Scientist: Which surface does this nanobody cover? The target is a dihydrofolate reductase family protein from Candidatus Dojkabacteria.

Target sequence: MHITLLMAQSANGLICDKNGKEDFLSKENWQIFVDKAKEIGCLIWGRTTYEAVSSWGSGYLKQLIGVRKIILSRSKKLFLPMGFEQAMSVSEAVYNLESAGIDKALVSGGSQTNSAFTQAGLVDELILLVNPVLIGEGKGIFSGLDFEIGLKLEKITTEKNEIIKMVYKVLN

Starting nanobody: DVQLQESGGGLVQAGGSLRLSCAASGSSLSDYQVGWWRQAPGKEREFVARIARSGTPYLADSVKGRFTISIDSAENTLALQMNRLKPEDTAVYYCFARRDRLYWGQGTQVTVSS

The predicted pose of the binder on its target:
Amino acid sequence: MHITLLMAQSANGLICDKNGKEDFLSKENWQIFVDKAKEIGCLIWGRTTYEAVSSWGSGYLKQLIGVRKIILSRSKKLFLPMGFEQAMSVSEAVYNLESAGIDKALVSGGSQTNSAFTQAGLVDELILLVNPVLIGEGKGIFSGLDFEIGLKLEKITTEKNEIIKMVYKVLN
Amino acid sequence: DVQLQESGGGLVQAGGSLRLSCAASGSSLSDYQVGWWRQAPGKEREFVARIARSGTPYLADSVKGRFTISIDSAENTLALQMNRLKPEDTAVYYCFARRDRLYWGQGTQVTVSS
């Protein structure tokens, strides 16, 4: 299975502020994410990211209709609406998707989910959407795990709203 | 496809050592990202260690300084040297290989008694 990690970030590498707010990111970031999720057809989120997007209003999740959605959570009491599936771990998510014949997936947060996939060598491609804003305190793309993994630059493009899109191959 | 067979599990006292081995057949391990995961009773399977195709090792924070991962390309085997074992290291240990998909071994039980 080919796994792409896509994250929108500030110029200094933060995905949200200290309060978990992403208001500093332009709406163009969400559209780029949705287009990629639809292209790939399968999305993996951590529970925290799912809950945050759910709090933005129902219109955001509706844009992902037709995308297979996996929520990572160890909770046995998690109730998910139609179109969402739970996996208890990274290894379970990958196993279930490969057993179902799924050959591509998109991982897009949060920081702990990104770290778990990346440390385990499961991320093949990294897409960074770099926004023209600095955030003094907040969360990075990764948290809680120690690793240093090489990248090969594949492509840089400029997007609307002065977003720089960087595409890397992950050297696992 | 690659087939994986673990060996070297068993019962060991806390502070002791074990060496796990994973024999591969059907393909060369050099074509894969290879490593180890473990699953303790009642817990999810968790990452332990891997070797990048470059030969660079990556270890989970909980095992750094205690475990060493190595590959013998000539024997087509992967090893996990586990030192200063603790009761919390008790788990089924799985060898894995990844290229286009994730291949697992059957697992080997490691039990660390206090």

Colleague: It covers helical patches around target Ser91 and Ala120, a loop including Asp146 and Ile149, and both chain ends, Met1 and Asn172. Numbering is sequential along each chain, without an antibody scheme. Every structure and binding outcome here comes from computation rather than experiment.

Scientist: The first candidate makes two nanobody replacements, Arg50Tyr and Leu59Ser, both in the CDR2 loop. What happens?

Colleague: Binder Arg50 hydrogen-bonds to the target's Gln119 backbone and rests against Ala120 and Gly121, while binder Leu59 grazes target Gln119. Predicted affinity decreases sharply. No reliable bound arrangement emerges, so contacts cannot show which replacement is responsible.

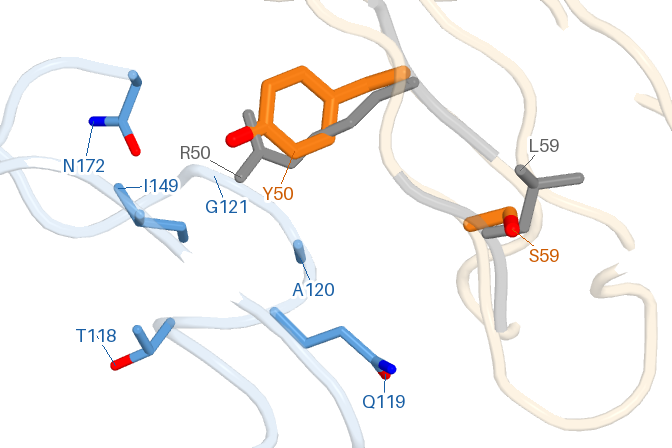
Arg50Tyr and Leu59Ser near target Gln119, Ala120 and Gly121, with old side chains gray, new ones orange and target residues blue. These views use one predicted model apiece and draw its polar contacts as dashes; a bond that most other predictions lack is treated as absent in the text.

Scientist: What about Arg50Asn with Ala52Ser and Leu102Trp?

Colleague: Binder Ala52, in CDR2, skims target Asn172. Binder Leu102, in CDR3, leans on target Val94 and hydrogen-bonds through its backbone to target Glu98. This combination is expected to reduce affinity greatly. Its placement is uncertain, though asparagine may be too short to replace arginine's contacts.

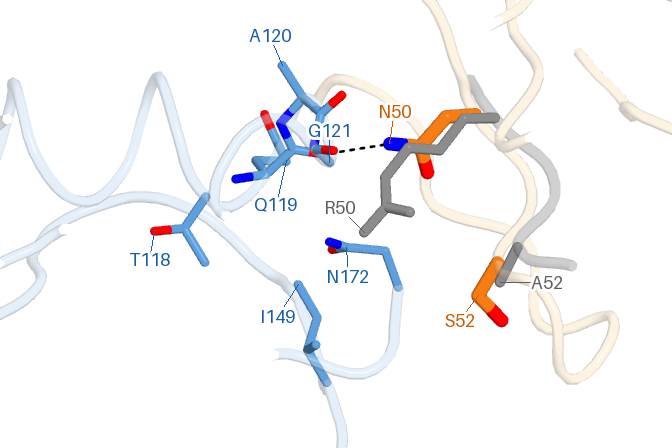
Arg50Asn and Ala52Ser near target Gln119, Gly121 and Asn172.

Scientist: And Leu102Ile alone, at that contact with target Val94 and Glu98?

Colleague: Predicted affinity increases, and this becomes the working design. Isoleucine keeps both contacts, so they don't explain the gain. Branching closer to the backbone may suit this hydrophobic spot.

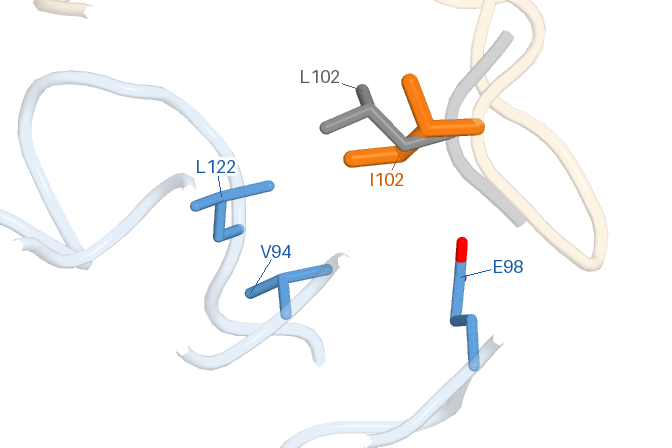
Leu102Ile beside target Val94, Glu98 and Leu122.

Scientist: How do Arg50Thr, Ala52Asp and Arg98Tyr fare together?

Colleague: Besides those CDR2 sites, this alters CDR3's Arg98, which forms a salt bridge with target Asp124 and hydrogen bonds to the backbones of target Met1, Gly121 and Leu122. There is a large decrease in predicted affinity, with no dependable pose. Neutral tyrosine cannot reproduce that charged network, a plausible cause, although its effect isn't isolated.

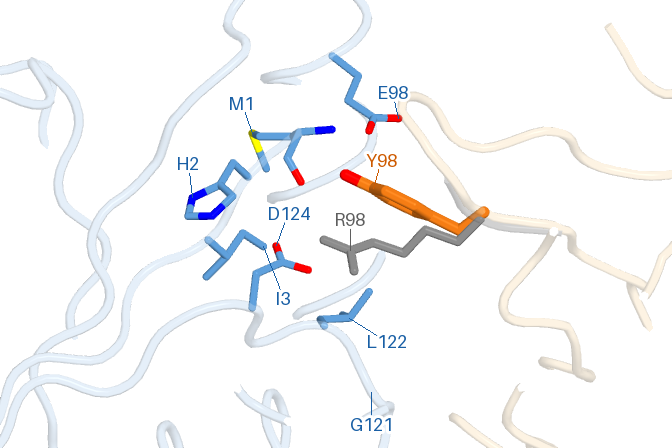
Arg98Tyr laid onto the earlier design's pose, near target Met1, Leu122 and Asp124.

Scientist: Suppose Arg50Ser comes with Asp100Tyr and Ile102Phe?

Colleague: Binder Asp100, in CDR3, pairs backbone to backbone with target Met1, while the other two sit against target Ala120 and Val94, respectively. Predicted affinity decreases steeply. The complex cannot be modelled confidently; losing arginine or adding two bulky rings could be the reason.

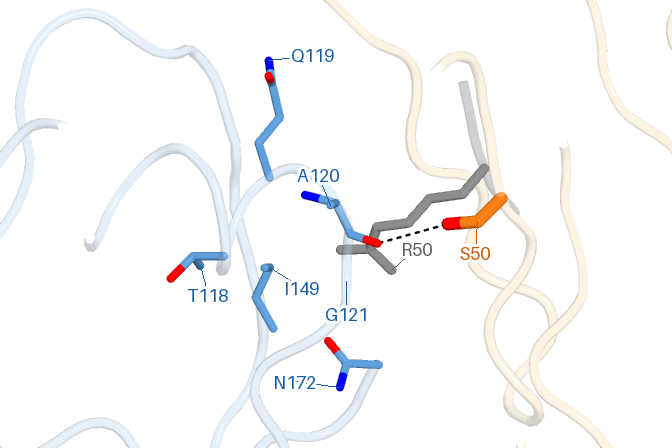
Arg50Ser near target Gln119, Ala120 and Gly121.

Scientist: What do Ala52Met, Arg53Tyr and Leu59Val do?

Colleague: Binder Arg53 shares a backbone hydrogen bond with target Asn172, and the other two make only glancing contact. The trio is expected to reduce affinity substantially. Binder Tyr53 keeps the bond, Met52 reaches target Ile149, and binder Val59 has no lasting contact. Binder Tyr58 shifts from target Glu148 and Ile149 to Gln119 and Asp146, suggesting that added bulk rearranges CDR2 unfavorably.

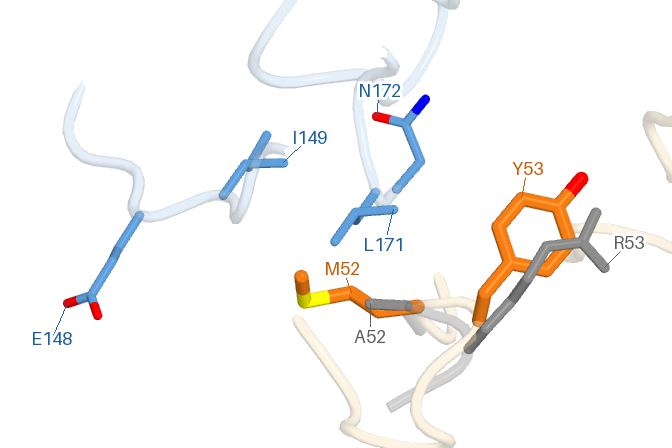
Ala52Met and Arg53Tyr near target Glu148, Ile149 and Asn172.

Scientist: And Ala52Gly with Leu59Ser, where the old residues just brush target Asn172 and Gln119?

Colleague: That pair is expected to enhance affinity, and both join the working design. Their own contacts stay faint. Binder Asp61 settles against target Asp146, while binder Tyr58 loses its hydrogen bond to target Glu148. Smaller residues may let the loop seat better, but neither earns the credit alone.

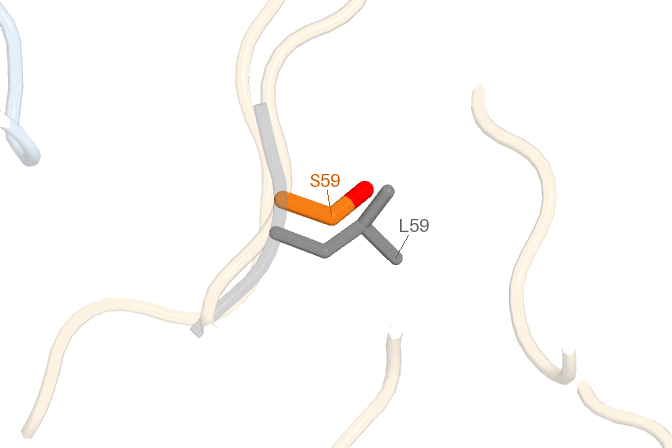
Leu59Ser, with no target residue close enough to be drawn.

Scientist: What follows from Arg53Gln and Arg98Trp?

Colleague: The first arginine bonds to the target's Asn172 backbone, and the second pairs with target Asp124. Predicted affinity decreases greatly, and no trustworthy pose remains. I suspect the loss of binder Arg98's charge and hydrogen bonds, though again it doesn't change alone.

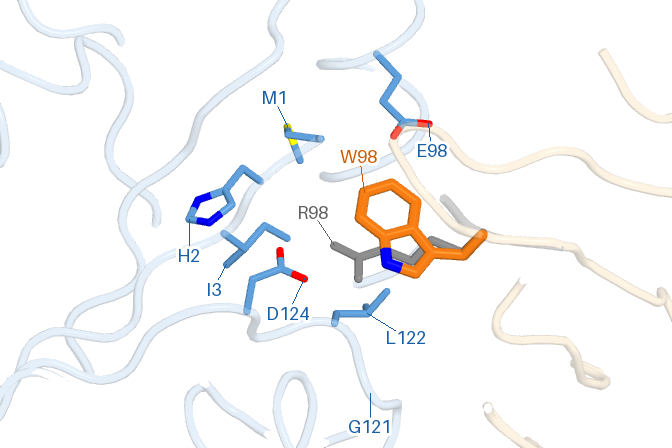
Arg98Trp laid onto the earlier design's pose, near target Met1, Leu122 and Asp124.

Scientist: What does Arg50Tyr do by itself, replacing the arginine bonded to target Gln119?

Colleague: It is expected to reduce affinity sharply. Tyrosine still lies against target Ala120 and Gly121, and adds packing and a hydrogen bond with target Asn172. However, the old bond disappears, and binder Gln33 stops packing against target Gly121. The new contacts apparently don't compensate.

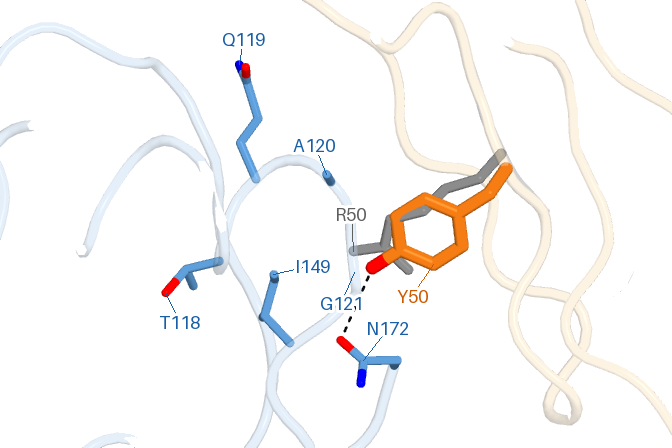
Arg50Tyr among target Gln119, Ala120, Gly121 and Asn172.

Scientist: And Arg50Tyr together with Thr56Gly and Tyr58Asn?

Colleague: In CDR2, Thr56 has no stable target contact, and Tyr58 rests on target Ile149. Predicted affinity increases, so all three enter the working design. Binder Tyr50 makes the same contacts as in the previous candidate, and Gly56 and Asn58 hardly touch the target. But binder Ser54 now meets target Leu171 and bonds backbone to backbone with target Asn172. In the framework, Glu44 gains a hydrogen bond to target Ser89, while binder Lys64 loses its salt bridge to target Asp146. The smaller residues probably let CDR2 settle around the new tyrosine.

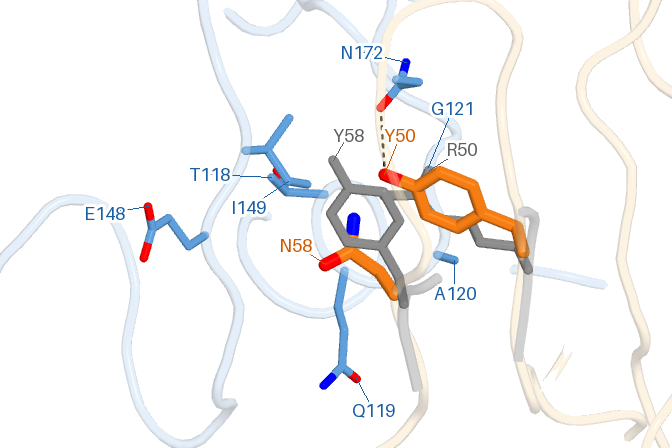
Arg50Tyr and Tyr58Asn near target Ala120, Gly121, Ile149 and Asn172.

Scientist: Binder Gly52 and Gly56 only skim target Asn172. What about Gly52Thr with Gly56Leu?

Colleague: Predicted affinity decreases steeply, leaving no convincing bound arrangement. Glycine permits tight turns and close approach, so one or both may matter through loop shape.

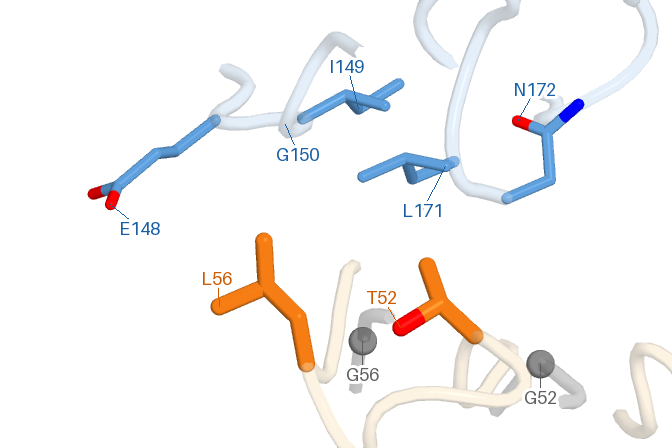
Gly52Thr and Gly56Leu near target Ile149, Leu171 and Asn172.

Scientist: How about Tyr50Ser, Ser54Met and Asp100Trp?

Colleague: The first two old residues hydrogen-bond to target Asn172, and the third to target Met1. This candidate is expected to reduce affinity greatly. Its position is unresolved, perhaps because contacts with both target termini are disturbed at once.

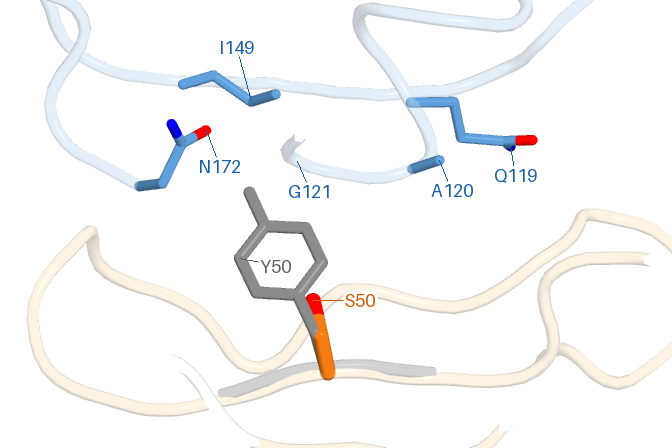
Tyr50Ser laid onto the earlier design's pose, near target Ala120, Gly121 and Asn172.

Scientist: Binder Gly55 has a backbone hydrogen bond with target Asn172. What does Gly55His do?

Colleague: It brings a large decrease in predicted affinity. Histidine merely grazes target Leu171, binder positions 54 and 55 lose their bonds to target Asn172, and binder Asp61 stops packing against target Asp146. The ring likely cannot fit while the turn hugs the target's tail.

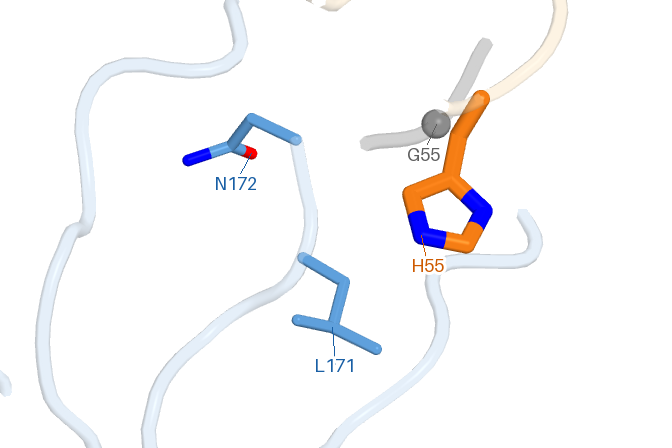
Gly55His beside target Leu171 and Asn172.

Scientist: And Ser54Ala, Gly56Ser and Ser59Thr?

Colleague: Binder Ser54 holds target Leu171 and Asn172, binder Gly56 brushes that tail, and binder Ser59 now bonds through its backbone to target Gln119. Predicted affinity decreases sharply. Binder Ala54 and Ser56 make no lasting contact, and Thr59 only a faint one, although Lys64 regains its salt bridge. Even modest replacements seem able to unseat this loop.

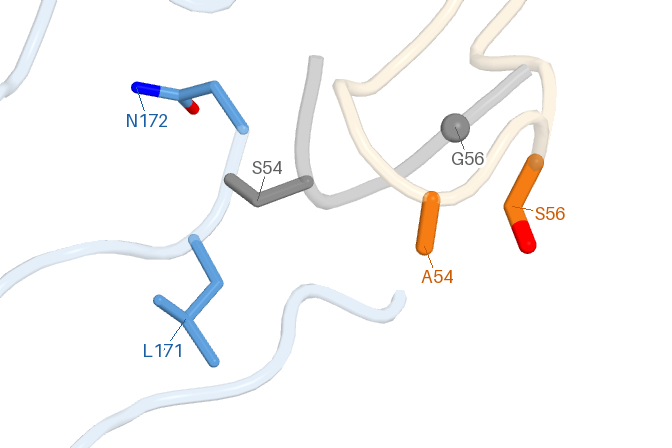
Ser54Ala and Gly56Ser near target Leu171 and Asn172.

Scientist: What if Ser54Arg alone changes that contact with the target's tail?

Colleague: That is expected to reduce affinity. Arginine still lies against target Leu171 but loses both hydrogen bonds to target Asn172. Serine's short hydroxyl side chain probably suits this close approach better.

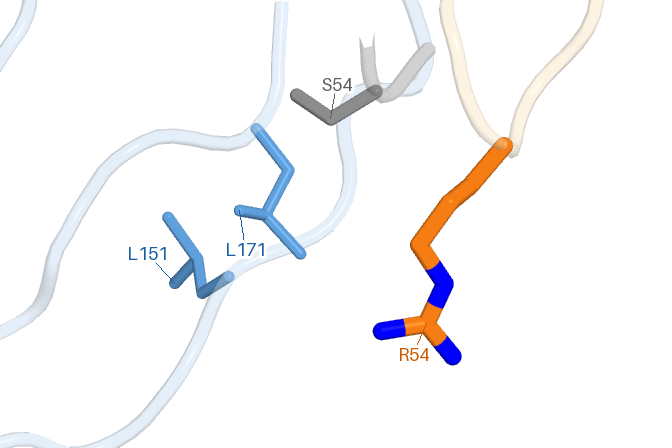
Ser54Arg near target Leu151 and Leu171, with the old binder laid onto the new pose.

Scientist: And Gly55Ser, at the neighboring backbone bond to target Asn172?

Colleague: Predicted affinity decreases. Serine touches that residue and bonds to its backbone, but the backbone-to-backbone pairing goes, and binder Ser54 comes off target Leu171. The penalty is milder than histidine's, consistent with a turn that has little spare room.

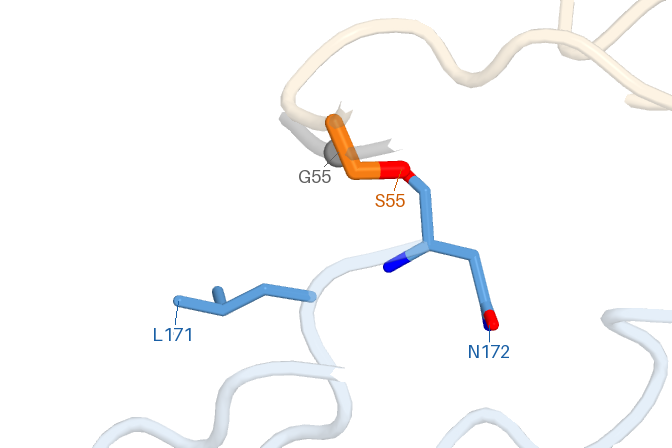
Gly55Ser beside target Leu171 and Asn172.

Scientist: Binder Asn58 lightly touches target Gln119, Glu148 and Ile149. What happens with Asn58Tyr?

Colleague: The reversal is expected to reduce affinity greatly. Tyrosine regains target Ile149, and binder Lys64's salt bridge returns, but binder Glu44, Ser54 and Ser59 each lose a hydrogen bond. This isolates a benefit of binder Asn58, which probably leaves room for other residues to engage.

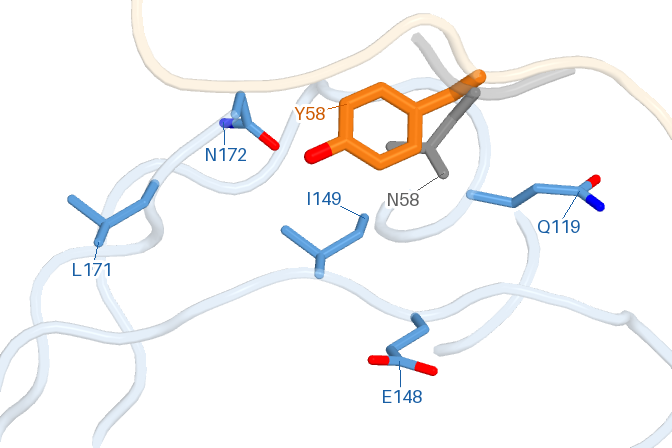
Asn58Tyr near target Gln119, Glu148 and Ile149.

Scientist: What about Gly55Ser, Gly56Ala and Ile102Leu?

Colleague: The glycines sit by target Asn172, and binder Ile102 bonds through its backbone to target Glu98. Predicted affinity decreases. Leucine keeps that bond and adds packing against target Val94 and Leu122. Binder Ser55 bonds to the target's tail, but binder Ala56 has no steady contact and Ser54 loses one bond there. Disturbing CDR2 may outweigh any extra packing.

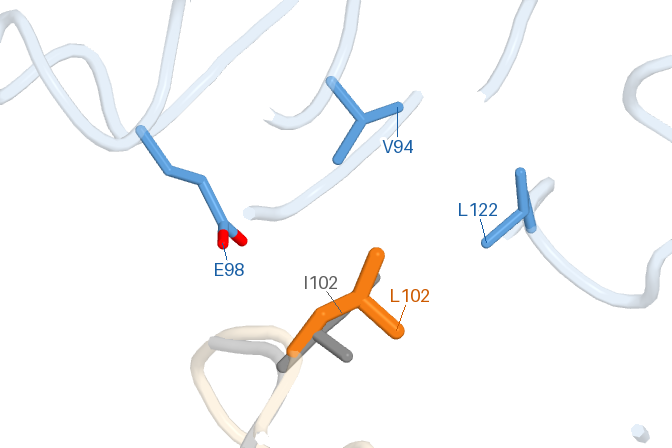
Ile102Leu beside target Val94, Glu98 and Leu122.

Scientist: Which design comes out best overall?

Colleague: The one carrying Arg50Tyr, Ala52Gly, Thr56Gly, Tyr58Asn, Leu59Ser and Leu102Ile. Its predicted affinity increases greatly over the start, and its interface is modelled confidently.

Final nanobody: DVQLQESGGGLVQAGGSLRLSCAASGSSLSDYQVGWWRQAPGKEREFVAYIGRSGGPNSADSVKGRFTISIDSAENTLALQMNRLKPEDTAVYYCFARRDRIYWGQGTQVTVSS

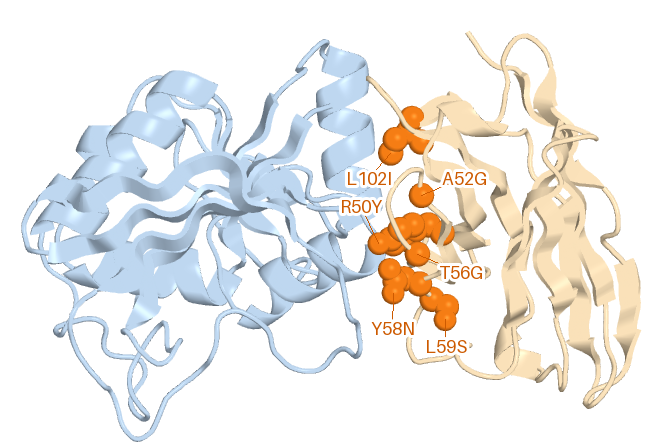
The whole final complex, with the target pale blue, the binder pale orange and side chains that differ from the start as orange spheres.

Scientist: So what does this target want from a binder?

Colleague: The predictions favor aromatic binder residues, Trp37, Phe47 and Tyr50, around target Ala120, with polar framework contacts from Glu44 to target Ser89 and from binder Asp61 and Lys64 to target Asp146. In CDR3, they favor Arg98 facing target Asp124 and nearby backbone, isoleucine at binder position 102, and backbone bonds to target Met1 and Glu98.

In CDR2, they favor small residues that let the loop pair with target Asn172: glycine at binder positions 52, 55 and 56, serine at 54 and 59, and asparagine at 58. Single replacements support positions 54, 55 and 58, while the others, like Arg98, rest on combined changes.

The predictions disfavor enlarging those glycines, giving up binder Ser54's hydrogen bonds, or pairing binder Tyr50 with Tyr58. Every candidate adding an aromatic ring to CDR3 also loses predicted affinity, although each changes CDR2 as well.